# Substitutions in a nanobody against a Papilionoidea RNA-directed DNA polymerase

The target, an RNA-directed DNA polymerase from Papilionoidea or possibly one domain of it: MAETPADFPVDVDLIASATKRDRTLSRVSHYVLSGWPDRVTDSELRPYWLHRSELSFHEECILFGCRVVVPPSLREPCLGALHKTHAGVVQTNALARSYVWWPQLNHDI

The starting binder, a 122-residue nanobody: QVQLQESGGGLVQAGGSLRLSCAVSGSVGSIDIMGWYRQAPGKQREFVASIDSGGNTAYRDSVKGRFTISRDNAKNTVYLQMNSLKPEDTAVYYCNALGPPEDDSRLMDDYWGQGTQVTVSS

Here is the predicted structure of the unmutated complex.
Amino acid sequence: MAETPADFPVDVDLIASATKRDRTLSRVSHYVLSGWPDRVTDSELRPYWLHRSELSFHEECILFGCRVVVPPSLREPCLGALHKTHAGVVQTNALARSYVWWPQLNHDI
Amino acid sequence: QVQLQESGGGLVQAGGSLRLSCAVSGSVGSIDIMGWYRQAPGKQREFVASIDSGGNTAYRDSVKGRFTISRDNAKNTVYLQMNSLKPEDTAVYYCNALGPPEDDSRLMDDYWGQGTQVTVSS
């Protein structure tokens, strides 16, 4: 992956290692790199499969467009770091939507 | 410990067929995705085919219609039926499995076999 912005909320190396080990995201990585089946039957994969044309894999991270897909274990720290550097809920939401993605991101903010 | 054992490789004439098998043994939880990769000398390892526990498959474009992947979930075994073989299919074929380690079902490990040689002569 190209250098992340200086204000990125979580260490990219942590995202990469957590992605590799996460049950859902390891399967997503596999499909992004290898090709998606015509359908998926696991509901955890469904949001990623629906967006499969927007997913890519770069330097051991999954990207949704230009946004980094954050594994579940790092989502809460990610939101905390964004809030710590930017005081308002509106500012935190705008930054999150600019740099990171996961299913239900808007509900978790 | 988890072990993947490939079998069924060998030497075959162009147009011929081979069936590869790979059995997963040891202390492993449910295997989510099983698949085959191959590597020819001087080339990077490349994806061939995969199959999930529900039977959903994906294939490299160059093998579609010639290769068929299948799995027996009860035996934790994956098969690759290779028909209409071409010299370009010559490679070491590696079995791959993606599934949780025995001691933590929240995690996923990537398991690899030692490889089996497939040689297609013209």
């Amino acid at each position: 992956m190209a250098e992340t912005p200086a204000d990125f909320p979580v260490d990219v190396d942590l995202i990469a290692s957590a992605t590799k080990r996460d049950r859902t995201l390891s399967r997503v990585s596999h499909y992004v790199l290898s090709g998606w089946p015509d359908r998926v039957t696991d509901s955890e994969l469904r949001p990623y499969w629906l967006h499969r044309s927007e997913l890519s894999f770069h330097e051991e991270c999954i990207l949704f467009g230009c946004r980094v897909v954050v594994p579940p274990s790092l989502r809460e720290p990610c939101l905390g770091a964004l809030h710590k550097t930017h005081a308002g809920v509106v500012q935190t939401n705008a930054l999150a939507r600019s740099y990171v993605w996961w299913p239900q991101l808007n509900h978790d903010i | 410990q988890v072990q993947l054992q490939e079998s069924g490789g060998g030497l075959v004439q162009a147009g011929g067929s081979l069936r590869l098998s790979c059995a997963v043994s040891g202390s492993v939880g449910s295997i989510d995705i099983m698949g085959w990769y191959r590597q020819a000398p001087g080339k990077q390892r490349e994806f061939v085919a995969s199959i999930d526990s529900g039977g959903n498959t994906a294939y490299r474009d160059s093998v579609k219609g010639r290769f068929t992947i299948s799995r027996d979930n009860a035996k934790n075994t994956v098969y690759l039926q290779m028909n209409s073989l071409k010299p370009e299919d010559t490679a070491v074929y590696y079995c791959n499995a993606l599934g949780p380690p025995e001691d933590d079902s929240r995690l996923m490990d990537d398991y690899w076999g030692q490889g089996t040689q497939v040689t297609v002569s013209s």

The site is an arginine-rich, largely helical stretch of the target and the loop that follows it. In the binder's CDR1, D32 forms a salt bridge with target R23, while I33 rests against target R27, H30 and Y31. CDR3 covers target R21 to R23, S26 and R27, the framework meets target S34, and CDR2 reaches target P37 and R39 in the loop. Numbering is sequential along each chain.

The structures and binding outcomes here are all predictions, with no experimental measurements behind them. Each step is compared with the parent sequence, meaning the best design so far.

## D32V and I33H

Let's talk about D32V with I33H. The pair is predicted to hurt binding badly, and the variant has no reliable placement on the target. Valine cannot keep the salt bridge to target R23, and histidine puts a polar ring where isoleucine lies against the helix. Either substitution could be responsible, and neither is kept.

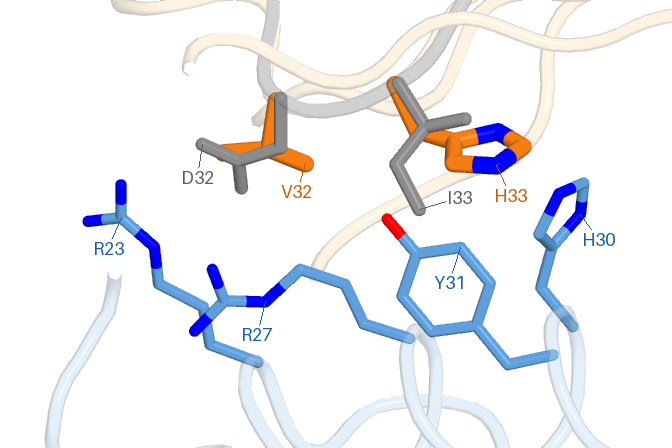
D32V and I33H, overlaid on the parent's pose near target R23, R27, H30 and Y31, with old side chains gray, new ones orange and target residues blue. The close-ups each come from a single predicted structure, whose polar contacts are dashed; the text counts only contacts that most of the models share.

## I33H and M108L

Following I33H and M108L, predicted binding is reduced. The binder sits differently, with H33 touching target S26 and H30 but not R27 or Y31. Binder L108 keeps methionine's backbone hydrogen bond to target R21 but loses D22 and S26. Their effects cannot be separated, and both are dropped.

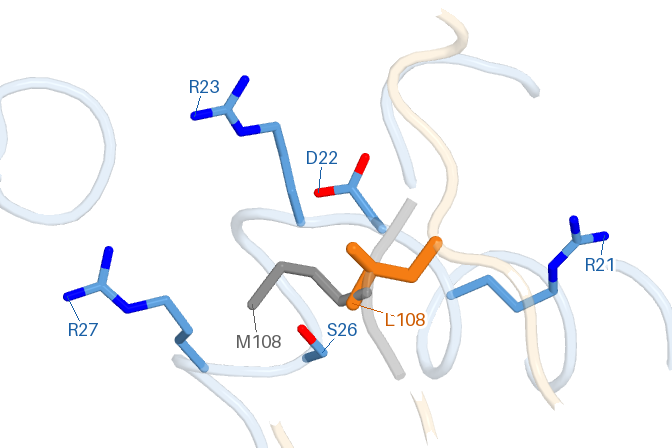
M108L beside target R21, D22, R23, S26 and R27.

## S50P

For the S50P variant, the computed strength of binding shrinks sharply. Binder S50, in CDR2, only grazes target H30, yet proline leaves no dependable binding mode. Proline restricts the backbone and lacks an amide hydrogen, so it may distort the strand. Serine stays.

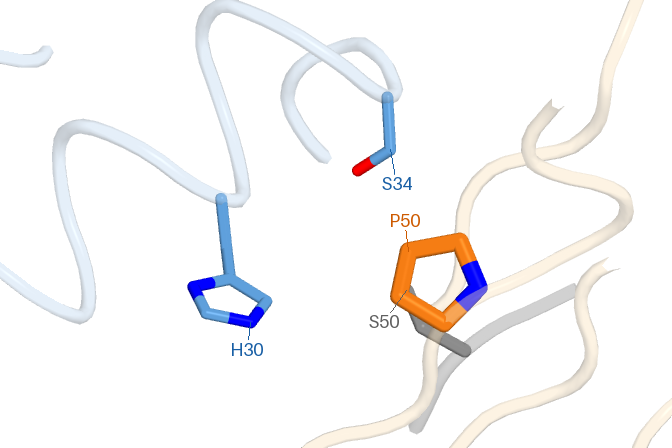
S50P near target H30 and S34.

## D52W

The D52W variant is expected to bind far less strongly. Binder D52, in CDR2, just brushes target Y31, and with tryptophan no convincing complex emerges. The bulky ring may not fit beside the helix, and it is discarded.

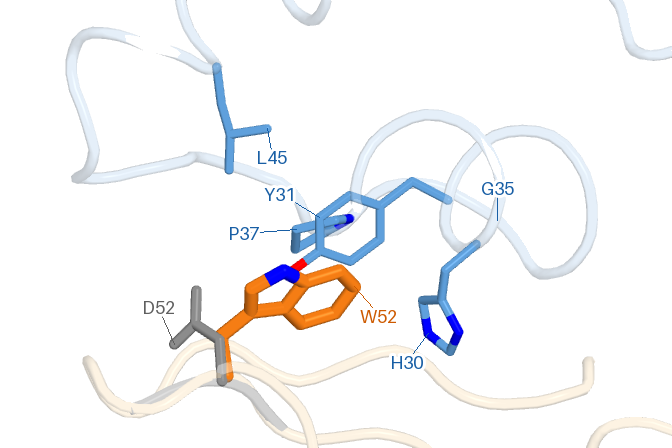
D52W, overlaid on the parent's pose, with target H30, Y31, G35, P37 and L45.

## P100V

Consider P100V, in CDR3. It helps predicted binding and joins the parent sequence. Neither residue touches the target consistently, so the effect is presumably indirect, perhaps through a less constrained loop. Binder D32 gains a salt bridge to target R27, and binder A58 replaces N56 against target P37, although binder M108 loses its backbone hydrogen bond to target R21.

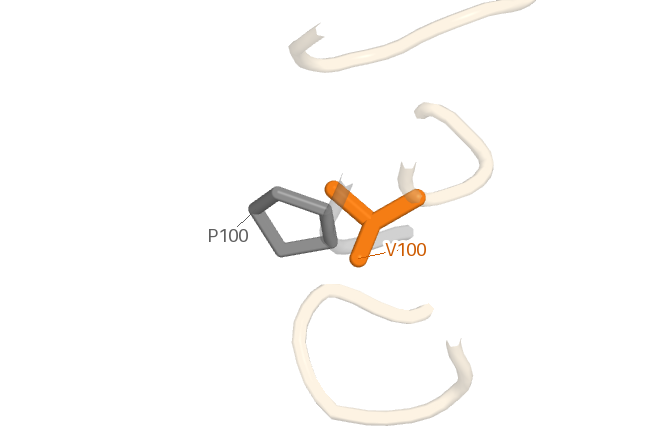
P100V, with no target residue close enough to draw.

## L98K

Following L98K, modelled binding is reduced. This CDR3 leucine lies against target R27 and H30, whereas lysine keeps only H30. A positive charge is probably unwelcome beside the arginine. New hydrogen bonds from CDR2 to target H30 and Y31 apparently do not compensate, so leucine remains.

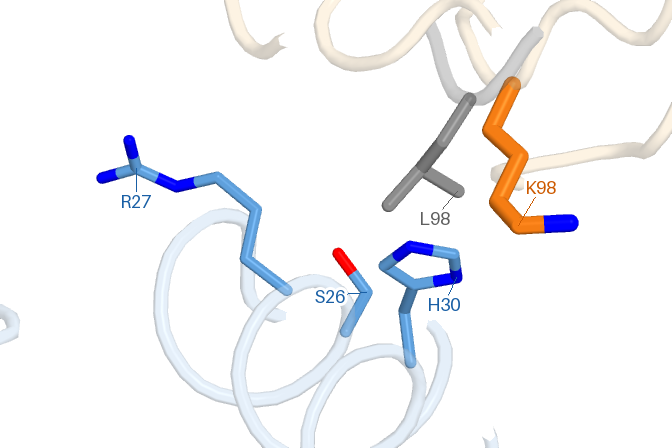
L98K beside target S26, R27 and H30.

## L98E

For the L98E variant, predicted binding strength falls steeply. No reliable pose remains, even though glutamate might seem a natural partner for target R27. Since both charges fare poorly, the position seems to need leucine's nonpolar contact with target R27 and H30. The parent sequence stands.

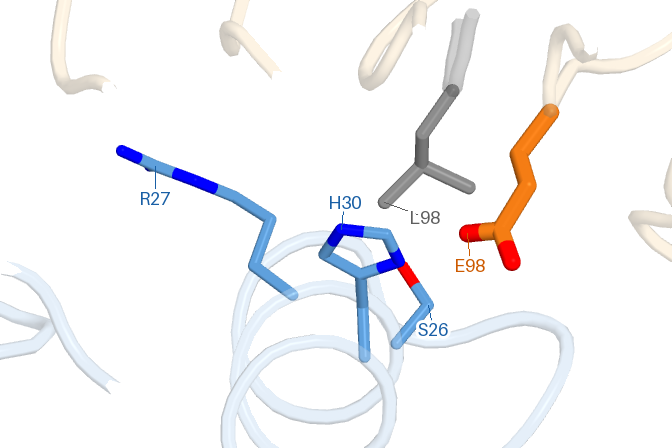
L98E beside target S26, R27 and H30.

## N56V

The N56V variant is predicted to bind less strongly. In the parent sequence, N56 leans on target R39 and hydrogen-bonds to target T41. Valine holds neither, and the binder shifts, drawing its I33 off target H30 and Y31 while its Y37 gains H30. Valine is not carried forward.

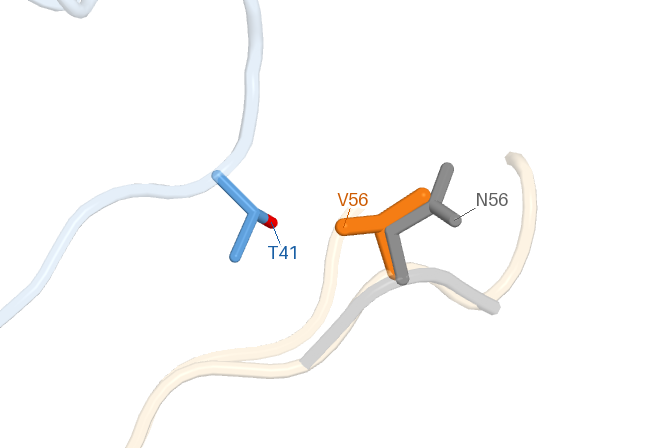
N56V near target T41, with the parent binder overlaid on the new pose.

## M108L

Now take M108L alone. It greatly hurts predicted binding, leaving no trustworthy placement. Methionine lies along target R23 and S26, and the shorter, branched leucine may follow that surface poorly. Even a conservative substitution can be costly, and this one is dropped.

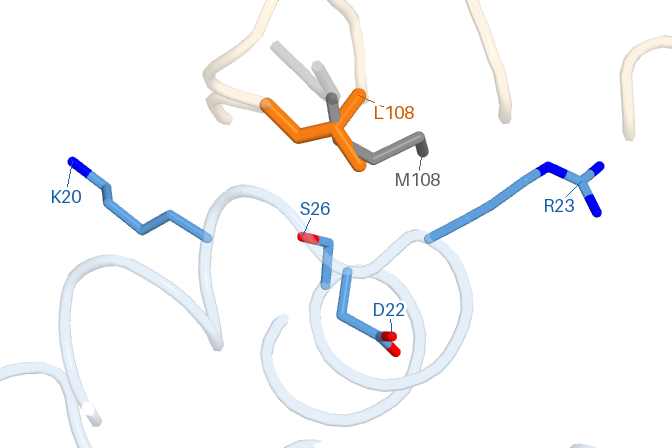
M108L near target K20, D22, R23 and S26.

## N56G

Following N56G, computed binding is greatly reduced. Like valine, glycine gives up target R39 and T41, which suggests that asparagine's polar side chain is useful in this pose. Extra backbone flexibility may explain the larger penalty. Asparagine stays.

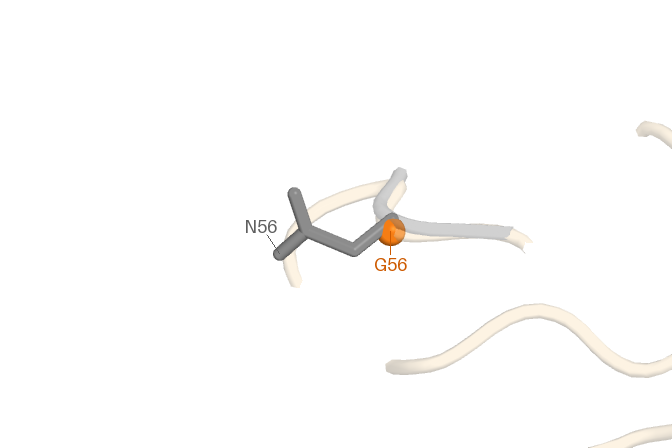
N56G, with the parent binder overlaid on the new pose and no target residue near enough to draw.

## I33D

For the I33D variant, the predicted strength of binding grows. Isoleucine's packing against target R27, H30 and Y31 gives way to salt bridges with R23 and R27, so charge complementarity is a likely cause. The binder also shifts: its D32 lets go of target R27, and its Y37 settles against target H30 and S34. I33D enters the parent sequence.

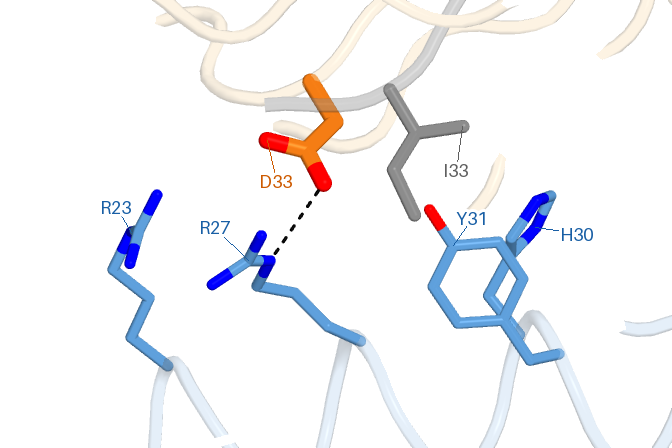
I33D with target R23, R27, H30 and Y31.

## D110S

The D110S variant is expected to bind about as strongly. In CDR3, serine keeps aspartate's hydrogen bond to target H30 but not its packing, suggesting that the negative charge is dispensable here. With no clear gain, the parent sequence is unchanged.

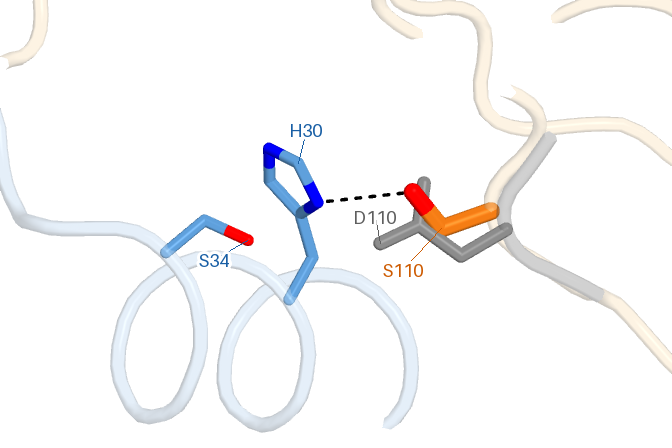
D110S near target H30 and S34.

## M108R

Let's turn to M108R. It leaves predicted binding about the same. Like methionine in the current pose, arginine contacts target R23 and S26 and makes a backbone hydrogen bond with target K20. It adds a hydrogen bond to the backbone of target R21, but repulsion from R23 may cancel that benefit. It is not adopted.

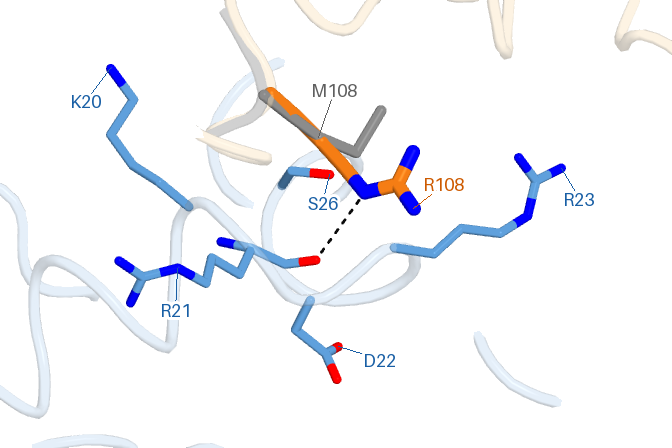
M108R among target K20, R21, D22, R23 and S26.

## S50G

Following S50G, modelled binding is essentially unaltered. Serine now skims target Y31, and glycine makes no lasting contact. The side chain seems to contribute little, which fits a backbone explanation for the earlier proline result. Serine is retained.

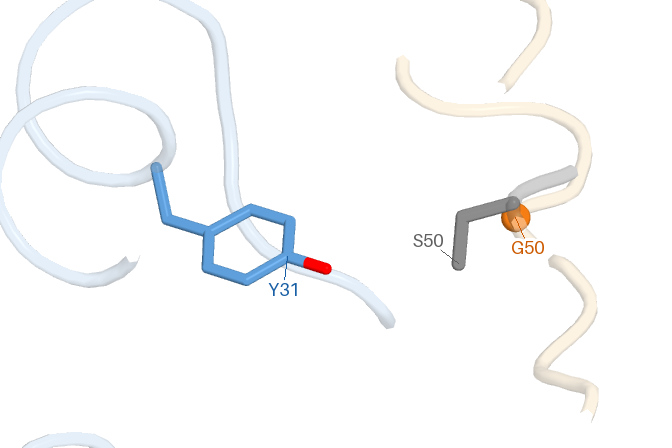
S50G near target Y31.

## M108Y and D110T

For the variant with M108Y and D110T, computed binding strength grows. Tyrosine keeps the backbone bond to target K20 and extends the packing from target R23 and S26 to R21 and D22, plausibly because a flat ring lies well against arginines. Threonine preserves both the hydrogen bond and the packing with target H30.

Elsewhere, binder D33 trades its salt bridge with target R23 for a hydrogen bond to target Y31. Neither substitution is tested alone, so the credit belongs to the pair, and both enter the parent sequence.

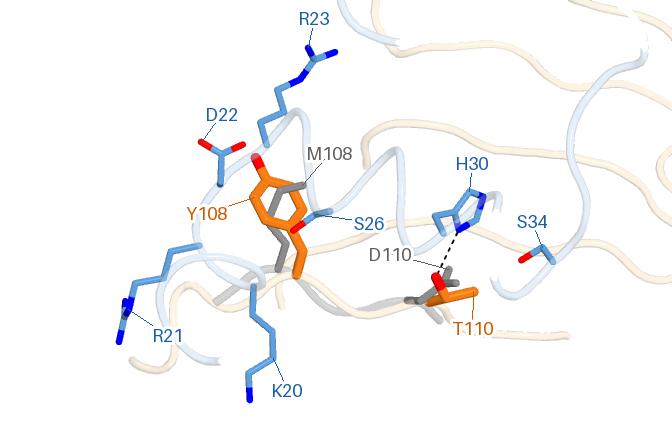
M108Y and D110T with target K20 to R23, S26, H30 and S34.

## L107F

The L107F variant is predicted to bind about as strongly. Both side chains rest against target K20 and R21, so the larger ring finds no new partner. Leucine stays.

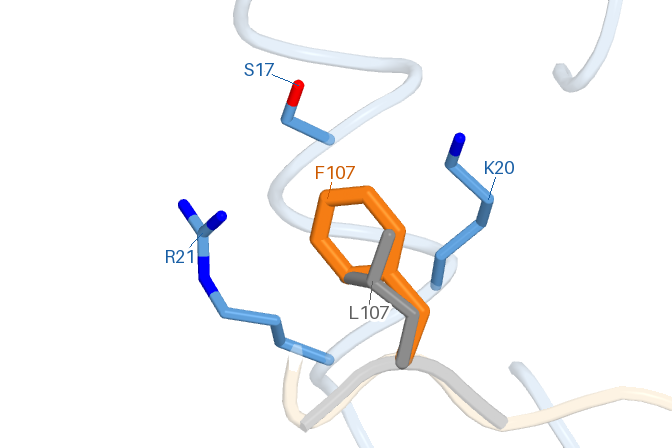
L107F beside target S17, K20 and R21.

## D52S

Consider D52S. It makes little difference to predicted binding. Binder D52 now forms a salt bridge with target R27 but also sits near the like charge of target D42. Serine removes attraction and repulsion together, which may balance out, while binder S50 gains a hydrogen bond to target Y31. Aspartate is kept.

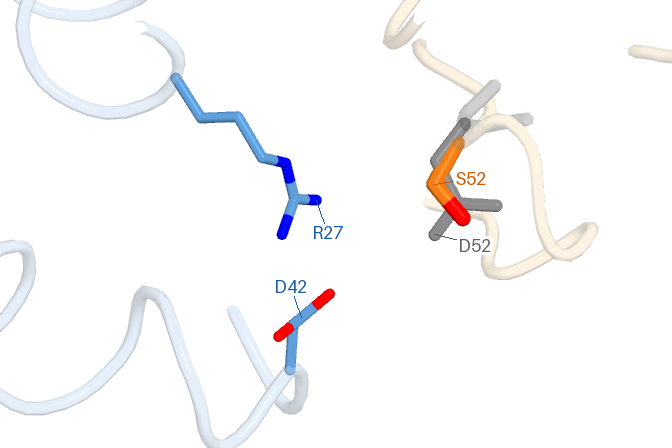
D52S with target R27 and D42.

## S53T

Following S53T, computed binding is practically unaltered. Serine and threonine both scarcely reach target R23 from CDR2, so the added methyl group seems to have little to do. It is not carried forward.

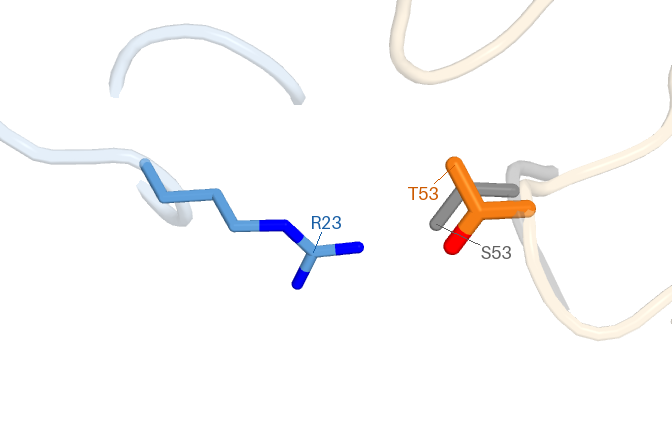
S53T near target R23.

## The resulting design

The best design carries I33D, P100V, M108Y and D110T. It is predicted to bind far better than the starting nanobody, with a confidently modelled interface.

Its sequence: QVQLQESGGGLVQAGGSLRLSCAVSGSVGSIDDMGWYRQAPGKQREFVASIDSGGNTAYRDSVKGRFTISRDNAKNTVYLQMNSLKPEDTAVYYCNALGVPEDDSRLYDTYWGQGTQVTVSS

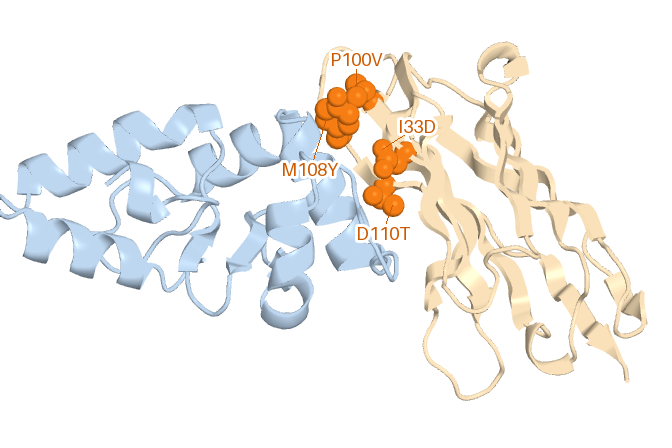
The whole final complex, with the target pale blue, the binder pale orange and side chains that differ from the start as orange spheres.

## What this target wants from a binder

The predictions favor acidic CDR1 residues facing the helix's arginines, with binder D32 paired to target R23 and binder D33 to target R27. In CDR3 they favor nonpolar leucine at 98, against target S26, R27 and H30, and valine over proline at 100. They also favor the combination of tyrosine at 108, spread over target R21 to R23 and S26, and threonine at 110, hydrogen-bonded to target H30.

The framework completes the modelled interface, although no step varies it. Binder Y37, F47 and W112 cover target S34 to P37, and binder D61 forms a salt bridge with target R39.

The predictions argue against either charge at binder position 98, leucine at 108, proline at 50, tryptophan at 52, and valine or glycine at 56, though all of these are tested before the shift in pose that accompanies I33D. On this basic surface, negative charge appears to pay off where it can form salt bridges, provided the nonpolar contact at binder position 98 is preserved.